Minibinder design against a Nitrospira DUF433 protein

The target was the DUF433 domain-containing protein from Nitrospira sp.

Target sequence: MTTATSHPYIVSSDNILHGTPIVAGTRTPVRAIAELWKFGVAPEEILVRLPQLTLAQVFDALSYYQDQRSAIDEDIARQRVSADQIHPRLR

Starting binder: SEALFAFFRENYGIELSEESLKAMSSEEFSQFVLDFVENMPDDEDDAGWYYLIQLIMLYDELQR

Folding the sequences together gives this model.
């Protein structure tokens, strides 16, 4: 199920990254864009590293992040804890 | 940094090091990121994106 948000480029889909907010038409989560921006990467530089995005999408994701700071920051913190465990994968 | 490189090696078979990252041009690195995202499964738990963002941050630091 894909759920629209108040932001035109941001959706949630149960089948993609467990429903975390993403940029529609990509699989790029808002938290990834927010993490880069919080680290000091300018929106134009984010495009260099994530070239599937447009500047409008980046700004919309950052706007969404500002509206949902607590939820996205919690996601980032939870992922740091989860990612510190090596995730096994079948080869 | 050890866990970072191990993640890419163990889960995707990609060998990376600070030396190889430092040697990549901006265009080569951006293409690597695009390819990685295209190959990432939809059911990936969030580890793939977490480590990709860490790699991007490391690459940018190595270029300074």
């Amino acid at each position: 199920m894909t759920t629209a948000t108040s932001h035109p480029y941001i959706v949630s889909s149960d089948n993609i990254l467990h429903g975390t907010p993403i940029v529609a038409g990509t699989r790029t989560p808002v938290r990834a864009i927010a993490e880069l921006w919080k680290f000091g990467v300018a929106p134009e530089e984010i495009l260099v590293r994530l070239p599937q995005l447009t500047l409008a999408q980046v700004f919309d994701a950052l706007s969404y992040y500002q509206d949902q700071r607590s939820a996205i920051d919690e996601d980032i913190a939870r992922q740091r804890v989860s990612a510190d465990q090596i995730h096994p994968r079948l080869r | 940094s050890e866990a970072l490189f191990a993640f890419f090696r163990e889960n995707y078979g990609i060998e990376l090091s600070e030396e190889s990252l430092k040697a990549m041009s901006s265009e080569e690195f951006s293409q690597f990121v695009l390819d990685f995202v295209e190959n990432m499964p939809d059911d990936e738990d969030d580890a793939g994106w977490y480590y990709l963002i860490q790699l991007i941050m490391l690459y940018d630091e190595l270029q300074r």

All structures and effects on binding were predicted by computer, and none was measured.

Step 1 made F29Y, D43L and Y51V in the starting binder and came out behind in the prediction. V51 reached target L90 but gave up the tyrosine's hydrogen bond to the backbone of target A83. Y29 still lay against target R49, and L43 had no steady partner. Hydrogen bonds to target R27 and R49 also disappeared, which may have contributed. The start remained the incumbent, or best design so far.

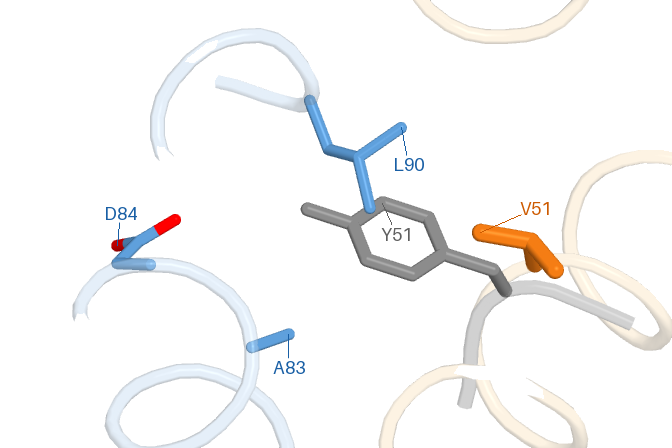
Y51V near target A83 and L90, with the old side chain gray, the new one orange and target residues blue. In every panel, a dashed line is a polar contact in that particular model; the text counts only contacts that most of the models share.

Step 2, M40I with D45L, was predicted to strengthen binding and became the incumbent. Loop position 40 kept its backbone hydrogen bond to target R27. In helix 4, position 45 exchanged a hydrogen bond to target H87 for packing against target L17 and R27. Burying leucine there plausibly outweighed the loss of binder D42's backbone bond to L17, though neither change was tried alone.

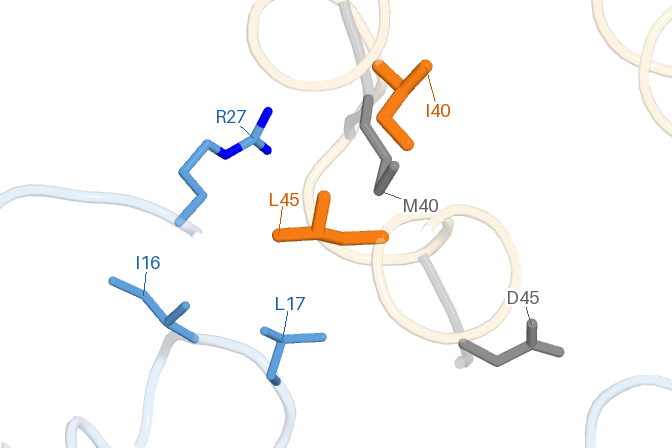
D45L and M40I near target I16, L17 and R27, with the old binder superimposed on the new pose.

Step 3 combined S26W, I56V and M57Y and ranked far lower. W26 traded a hydrogen bond to target R49 for packing on target V48 and R49. V56 kept its partners, and Y57 bonded to the backbone of target E35. Binder F29 and Y59 lost R49, and binder L34 lost target P51, suggesting that the larger rings disturbed the fit.

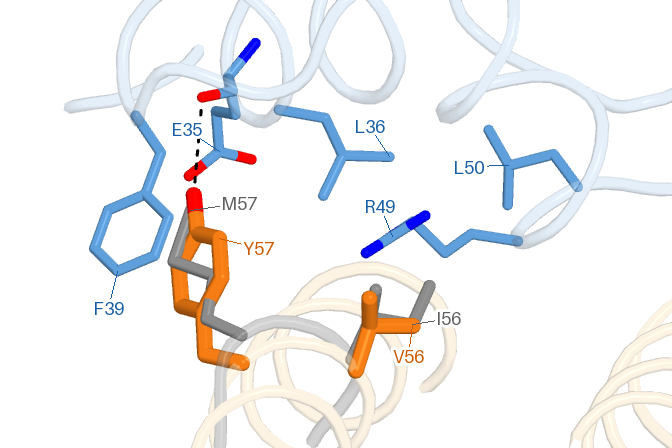
M57Y and I56V beside target E35, L36, F39 and R49.

In step 4, D60A was predicted to be beneficial and was carried forward. It removed a salt bridge from helix 4 to target R49, leaving an alanine that only grazed target F39. Binder S26 and S30 in helix 3 gained hydrogen bonds to R49, so the arginine may have been better accommodated once released by the aspartate.

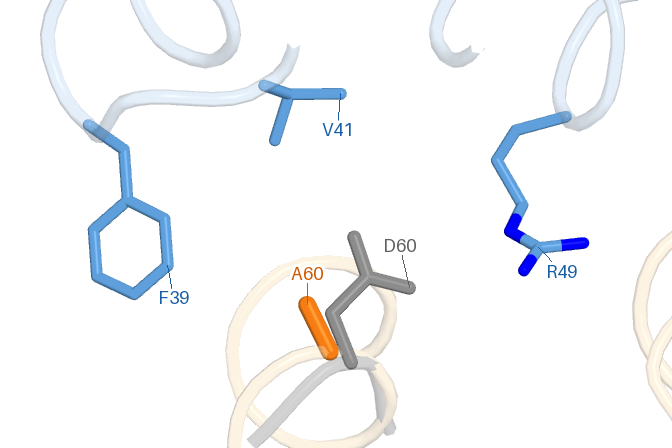
D60A near target F39 and R49.

Step 5, F29M, was predicted to be neutral, and the incumbent stayed. The phenylalanine in helix 3 had rested against target R49, which methionine hardly reached. That ring contact appeared dispensable.

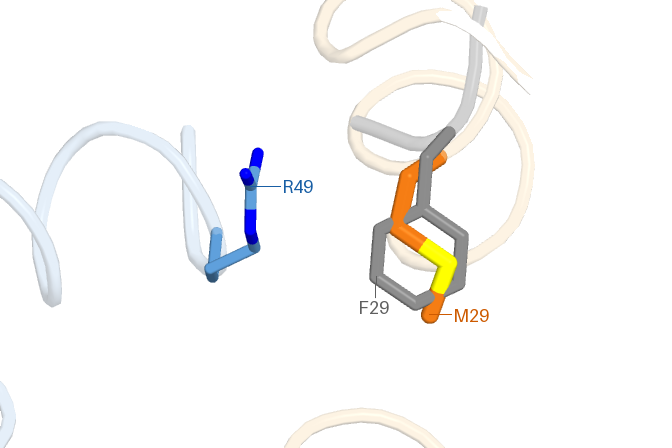
F29M beside target R49.

With P41N and Y50D, step 6 ranked about level and was not kept. Loop position 41 stayed at the fringe of target R27. Y50 had covered target Q79, R80 and A83, whereas D50 kept only Q79 and sat near the like charge of target E35. New contacts from binder A3 and E18 to target Q85 and H87 may have compensated.

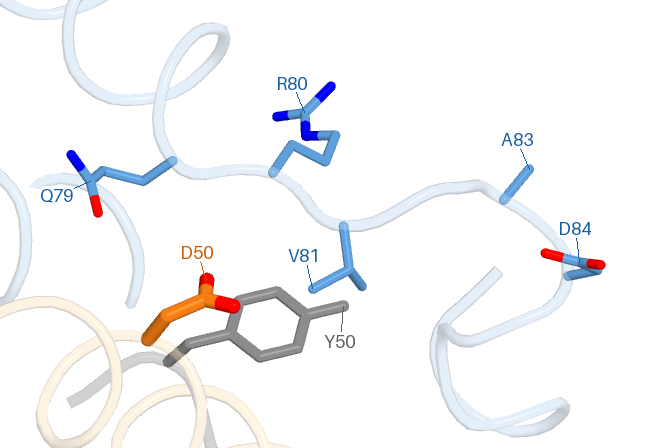
Y50D beside target Q79, R80 and A83.

Step 7 introduced S30E and D46L and was predicted to weaken binding greatly. E30 leaned on target V48 and P51 without the serine's hydrogen bonds to the V48 backbone and target R49. L46 touched target L17 and Q79 but lost the salt bridge to target R31 and the hydrogen bonds to target H18 and Q79. Packing seemed a poor substitute for polar bonds at one or both sites.

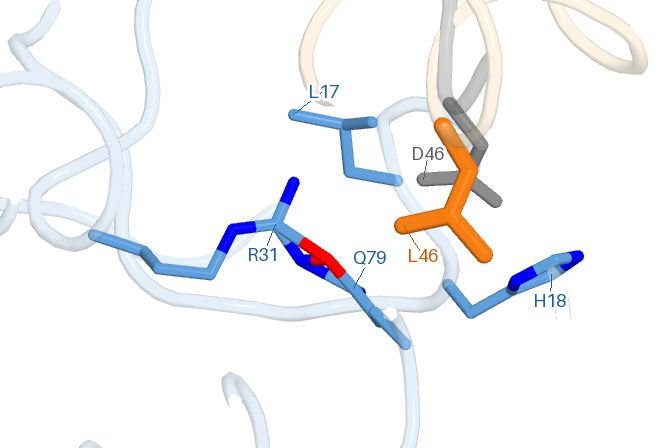
D46L among target L17, H18, R31 and Q79.

L45E, I53K and M57D, in step 8, came out far behind in the prediction. The variant could not be placed reliably on the target. In the incumbent, L45 met target L17 and R27, while I53 and M57 covered target A32, E35, L36 and F39. Charging this nonpolar face of helix 4 probably made it costly to bury.

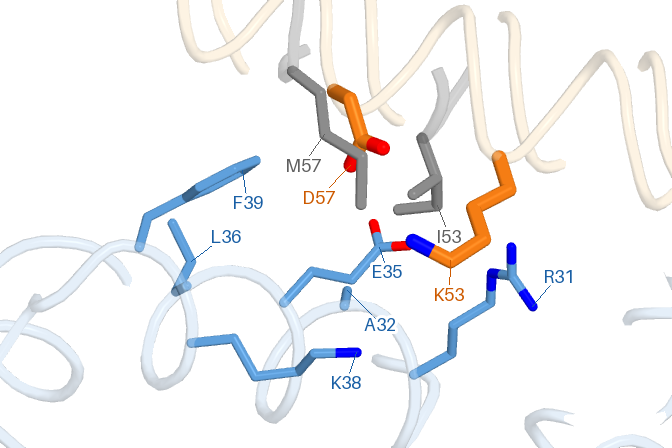
I53K and M57D with target A32, E35, L36 and F39.

Step 9, I56L, left predicted binding about the same and was not adopted. Leucine met target L36 and R49 as isoleucine had. Binder I53 and M57 slipped off L36, apparently at little cost.

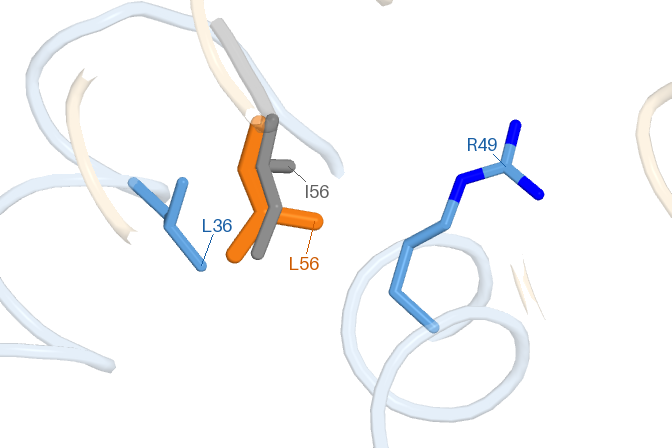
I56L beside target L36 and R49.

Step 10 paired L34F with I53Y and ranked lower. In helix 3, F34 only brushed target P51, against which leucine had packed. Y53 retained target A32, E35 and L36, but binder M57 lost the latter two, perhaps crowded out by the ring.

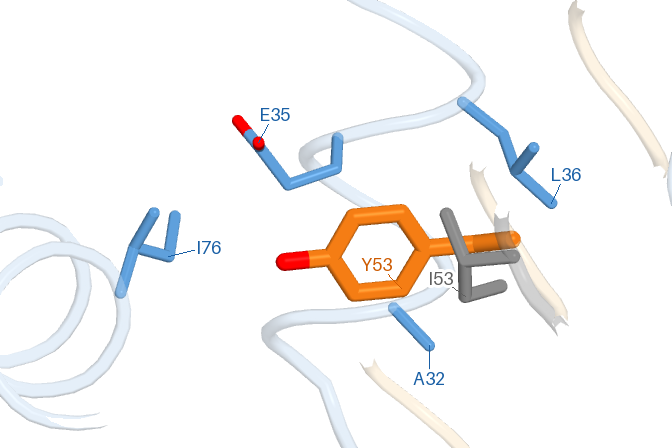
I53Y against target A32, E35 and L36.

E61Q, in step 11, was predicted to be neutral and was not retained. Both side chains lay against target F39, suggesting that this contact near the end of helix 4 did not depend on charge.

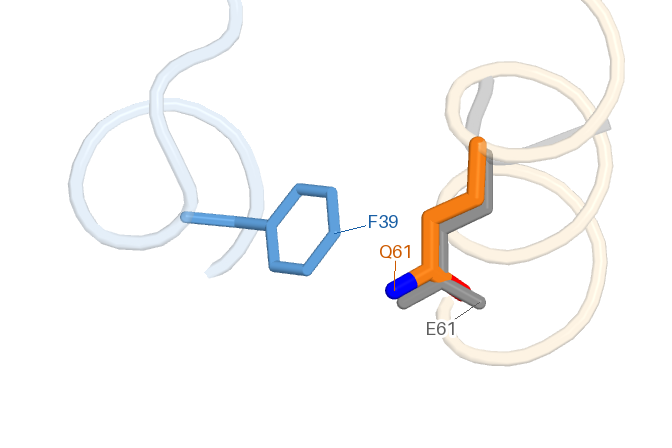
E61Q beside target F39.

Step 12 made S26E, which was predicted to impair binding. A salt bridge to target R49 replaced the serine's hydrogen bonds, and binder S30 lost its own bond to that arginine. As in step 4, R49 seemed better served by the serines than by an acidic partner.

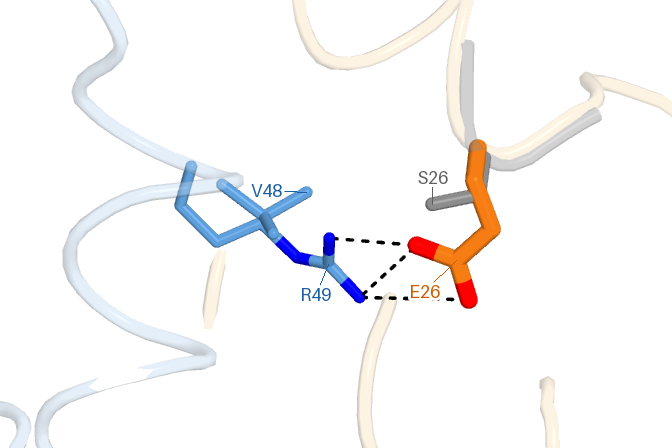
S26E near target V48 and R49.

Step 13 brought in F29W, D46F and I53Y and ranked far lower. No dependable binding geometry emerged, so the new contacts were unknown. Phenylalanine could not have kept the salt bridge to target R31, and the extra bulk facing target R49 and A32 may have added to the cost.

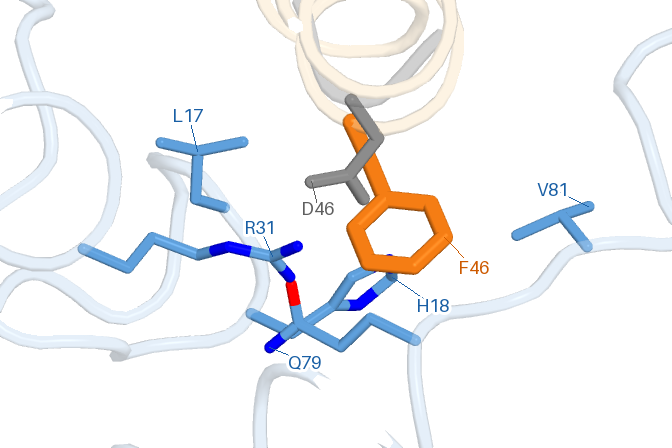
D46F with target L17, H18, R31 and Q79.

In step 14, S26D, S30Q and I53E were predicted to weaken binding. D26 formed a salt bridge to target R49 in place of hydrogen bonds, and Q30 held the backbone of target V48 but lost R49. E53 left target L36 and sat close to target E35, where repulsion was a likely penalty.

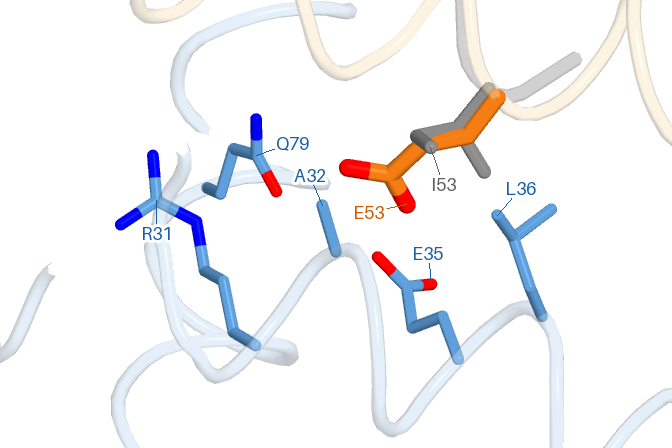
I53E near target A32, E35 and L36.

Step 15 combined F7Y, V33T and D46E, came out ahead in the prediction and became the incumbent. V33 in helix 3 had only skimmed target R49 and L50, whereas the similarly sized but polar threonine formed a hydrogen bond to the R49 backbone. E46 kept the salt bridge to target R31 and bonded to target Q79, though no longer to target H18. Position 7 had no steady target contact before or after. The threonine's bond and the longer acid were plausible contributors, but neither was isolated.

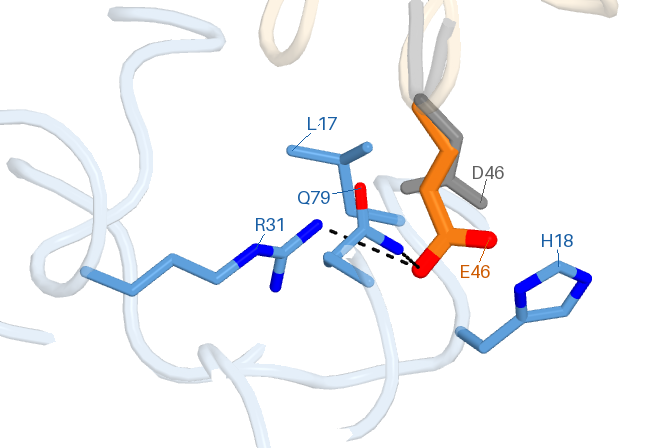
D46E among target L17, H18, R31 and Q79.

Step 16, A3L with E61M, ranked level with the new incumbent and was dropped. L3 in helix 1 lost the alanine's contact with target L90, while M61 stayed against target F39, with no evident reward for being nonpolar.

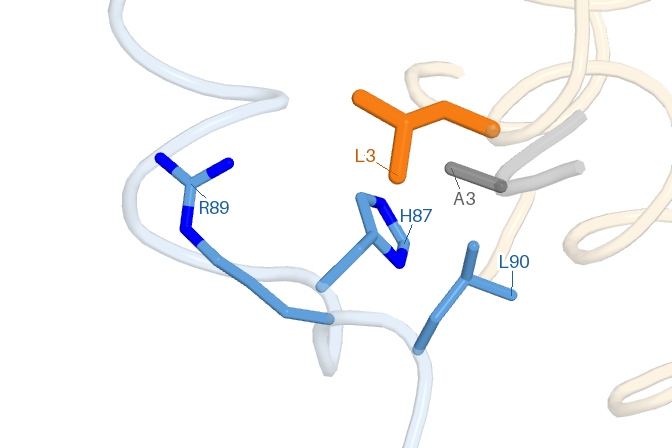
A3L near target H87, R89 and L90.

Step 17 made L4F, Y50R and Q54K and was predicted to be neutral, so the incumbent stood. F4 came just within reach of target Q85 and H87. R50 bonded to target Q79 but left target R80 and A83. K54 turned a glancing contact with target E35 into a salt bridge, possibly offset by its closeness to the positive R80.

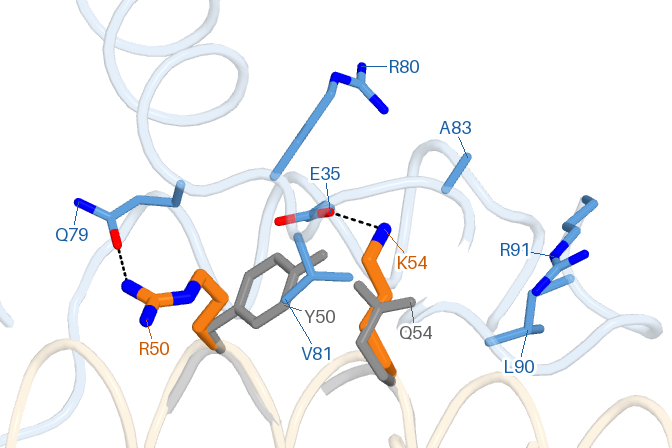
Y50R and Q54K near target E35, Q79, R80 and L90.

D42K and M57E, in step 18, were predicted to impair binding severely. The variant had no reliable placement. Lysine reversed the charge that had paired the binder's loop with target R27, and glutamate put an acid where methionine had met target E35, L36 and F39. Repulsion at either site could have been responsible.

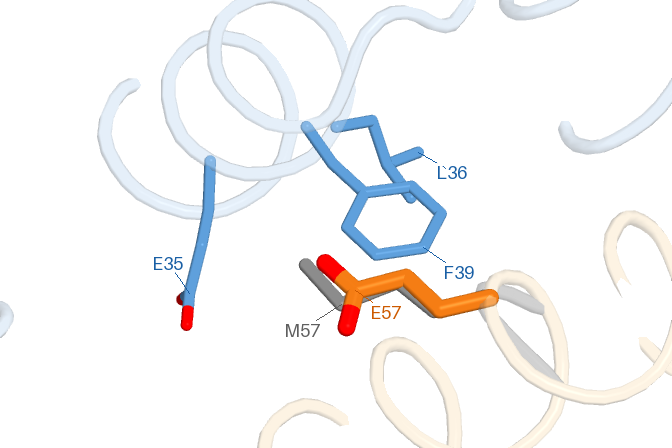
M57E near target E35, L36 and F39, with the variant superimposed on the earlier design's pose.

The best design was that of step 15, which carried F7Y, V33T, M40I, D45L, D46E and D60A. It ranked far higher than the start, and its interface was predicted with confidence.

Final binder: SEALFAYFRENYGIELSEESLKAMSSEEFSQFTLDFVENIPDDELEAGWYYLIQLIMLYAELQR

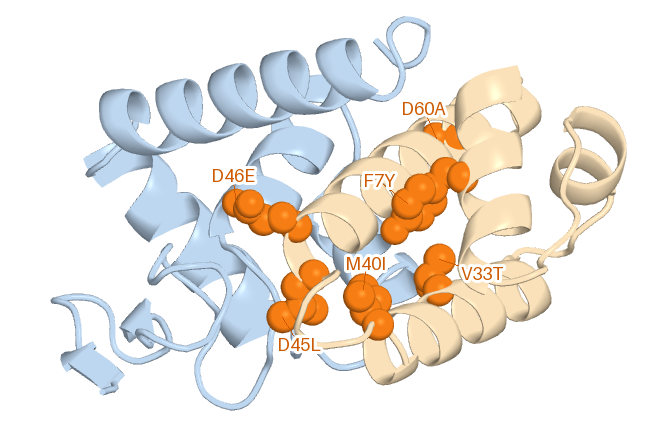
The final complex, with the target pale blue, the binder pale orange and side chains that differ from the start as orange spheres.

The predictions favored a nonpolar face on binder helix 4. L45 lay against target L17 and R27, and I53, I56 and M57 surrounded target L36. W49, which was never varied, spanned target R27, T28, P29, A32 and L50. The favored designs also kept acids at binder positions 42 and 46, paired with target R27 and R31. Around target R49, they had small hydroxyl side chains at binder positions 26, 30 and 33, and alanine at 60. Binder positions 29, 50 and 61 tolerated some variation, as did 56 with leucine.

The predictions disfavored acids at binder positions 26 and 60, despite their salt bridges to target R49. Designs with charged or aromatic residues at 53 or 57, or without the acid at 42 or 46, also ranked lower, although those changes always came together with others.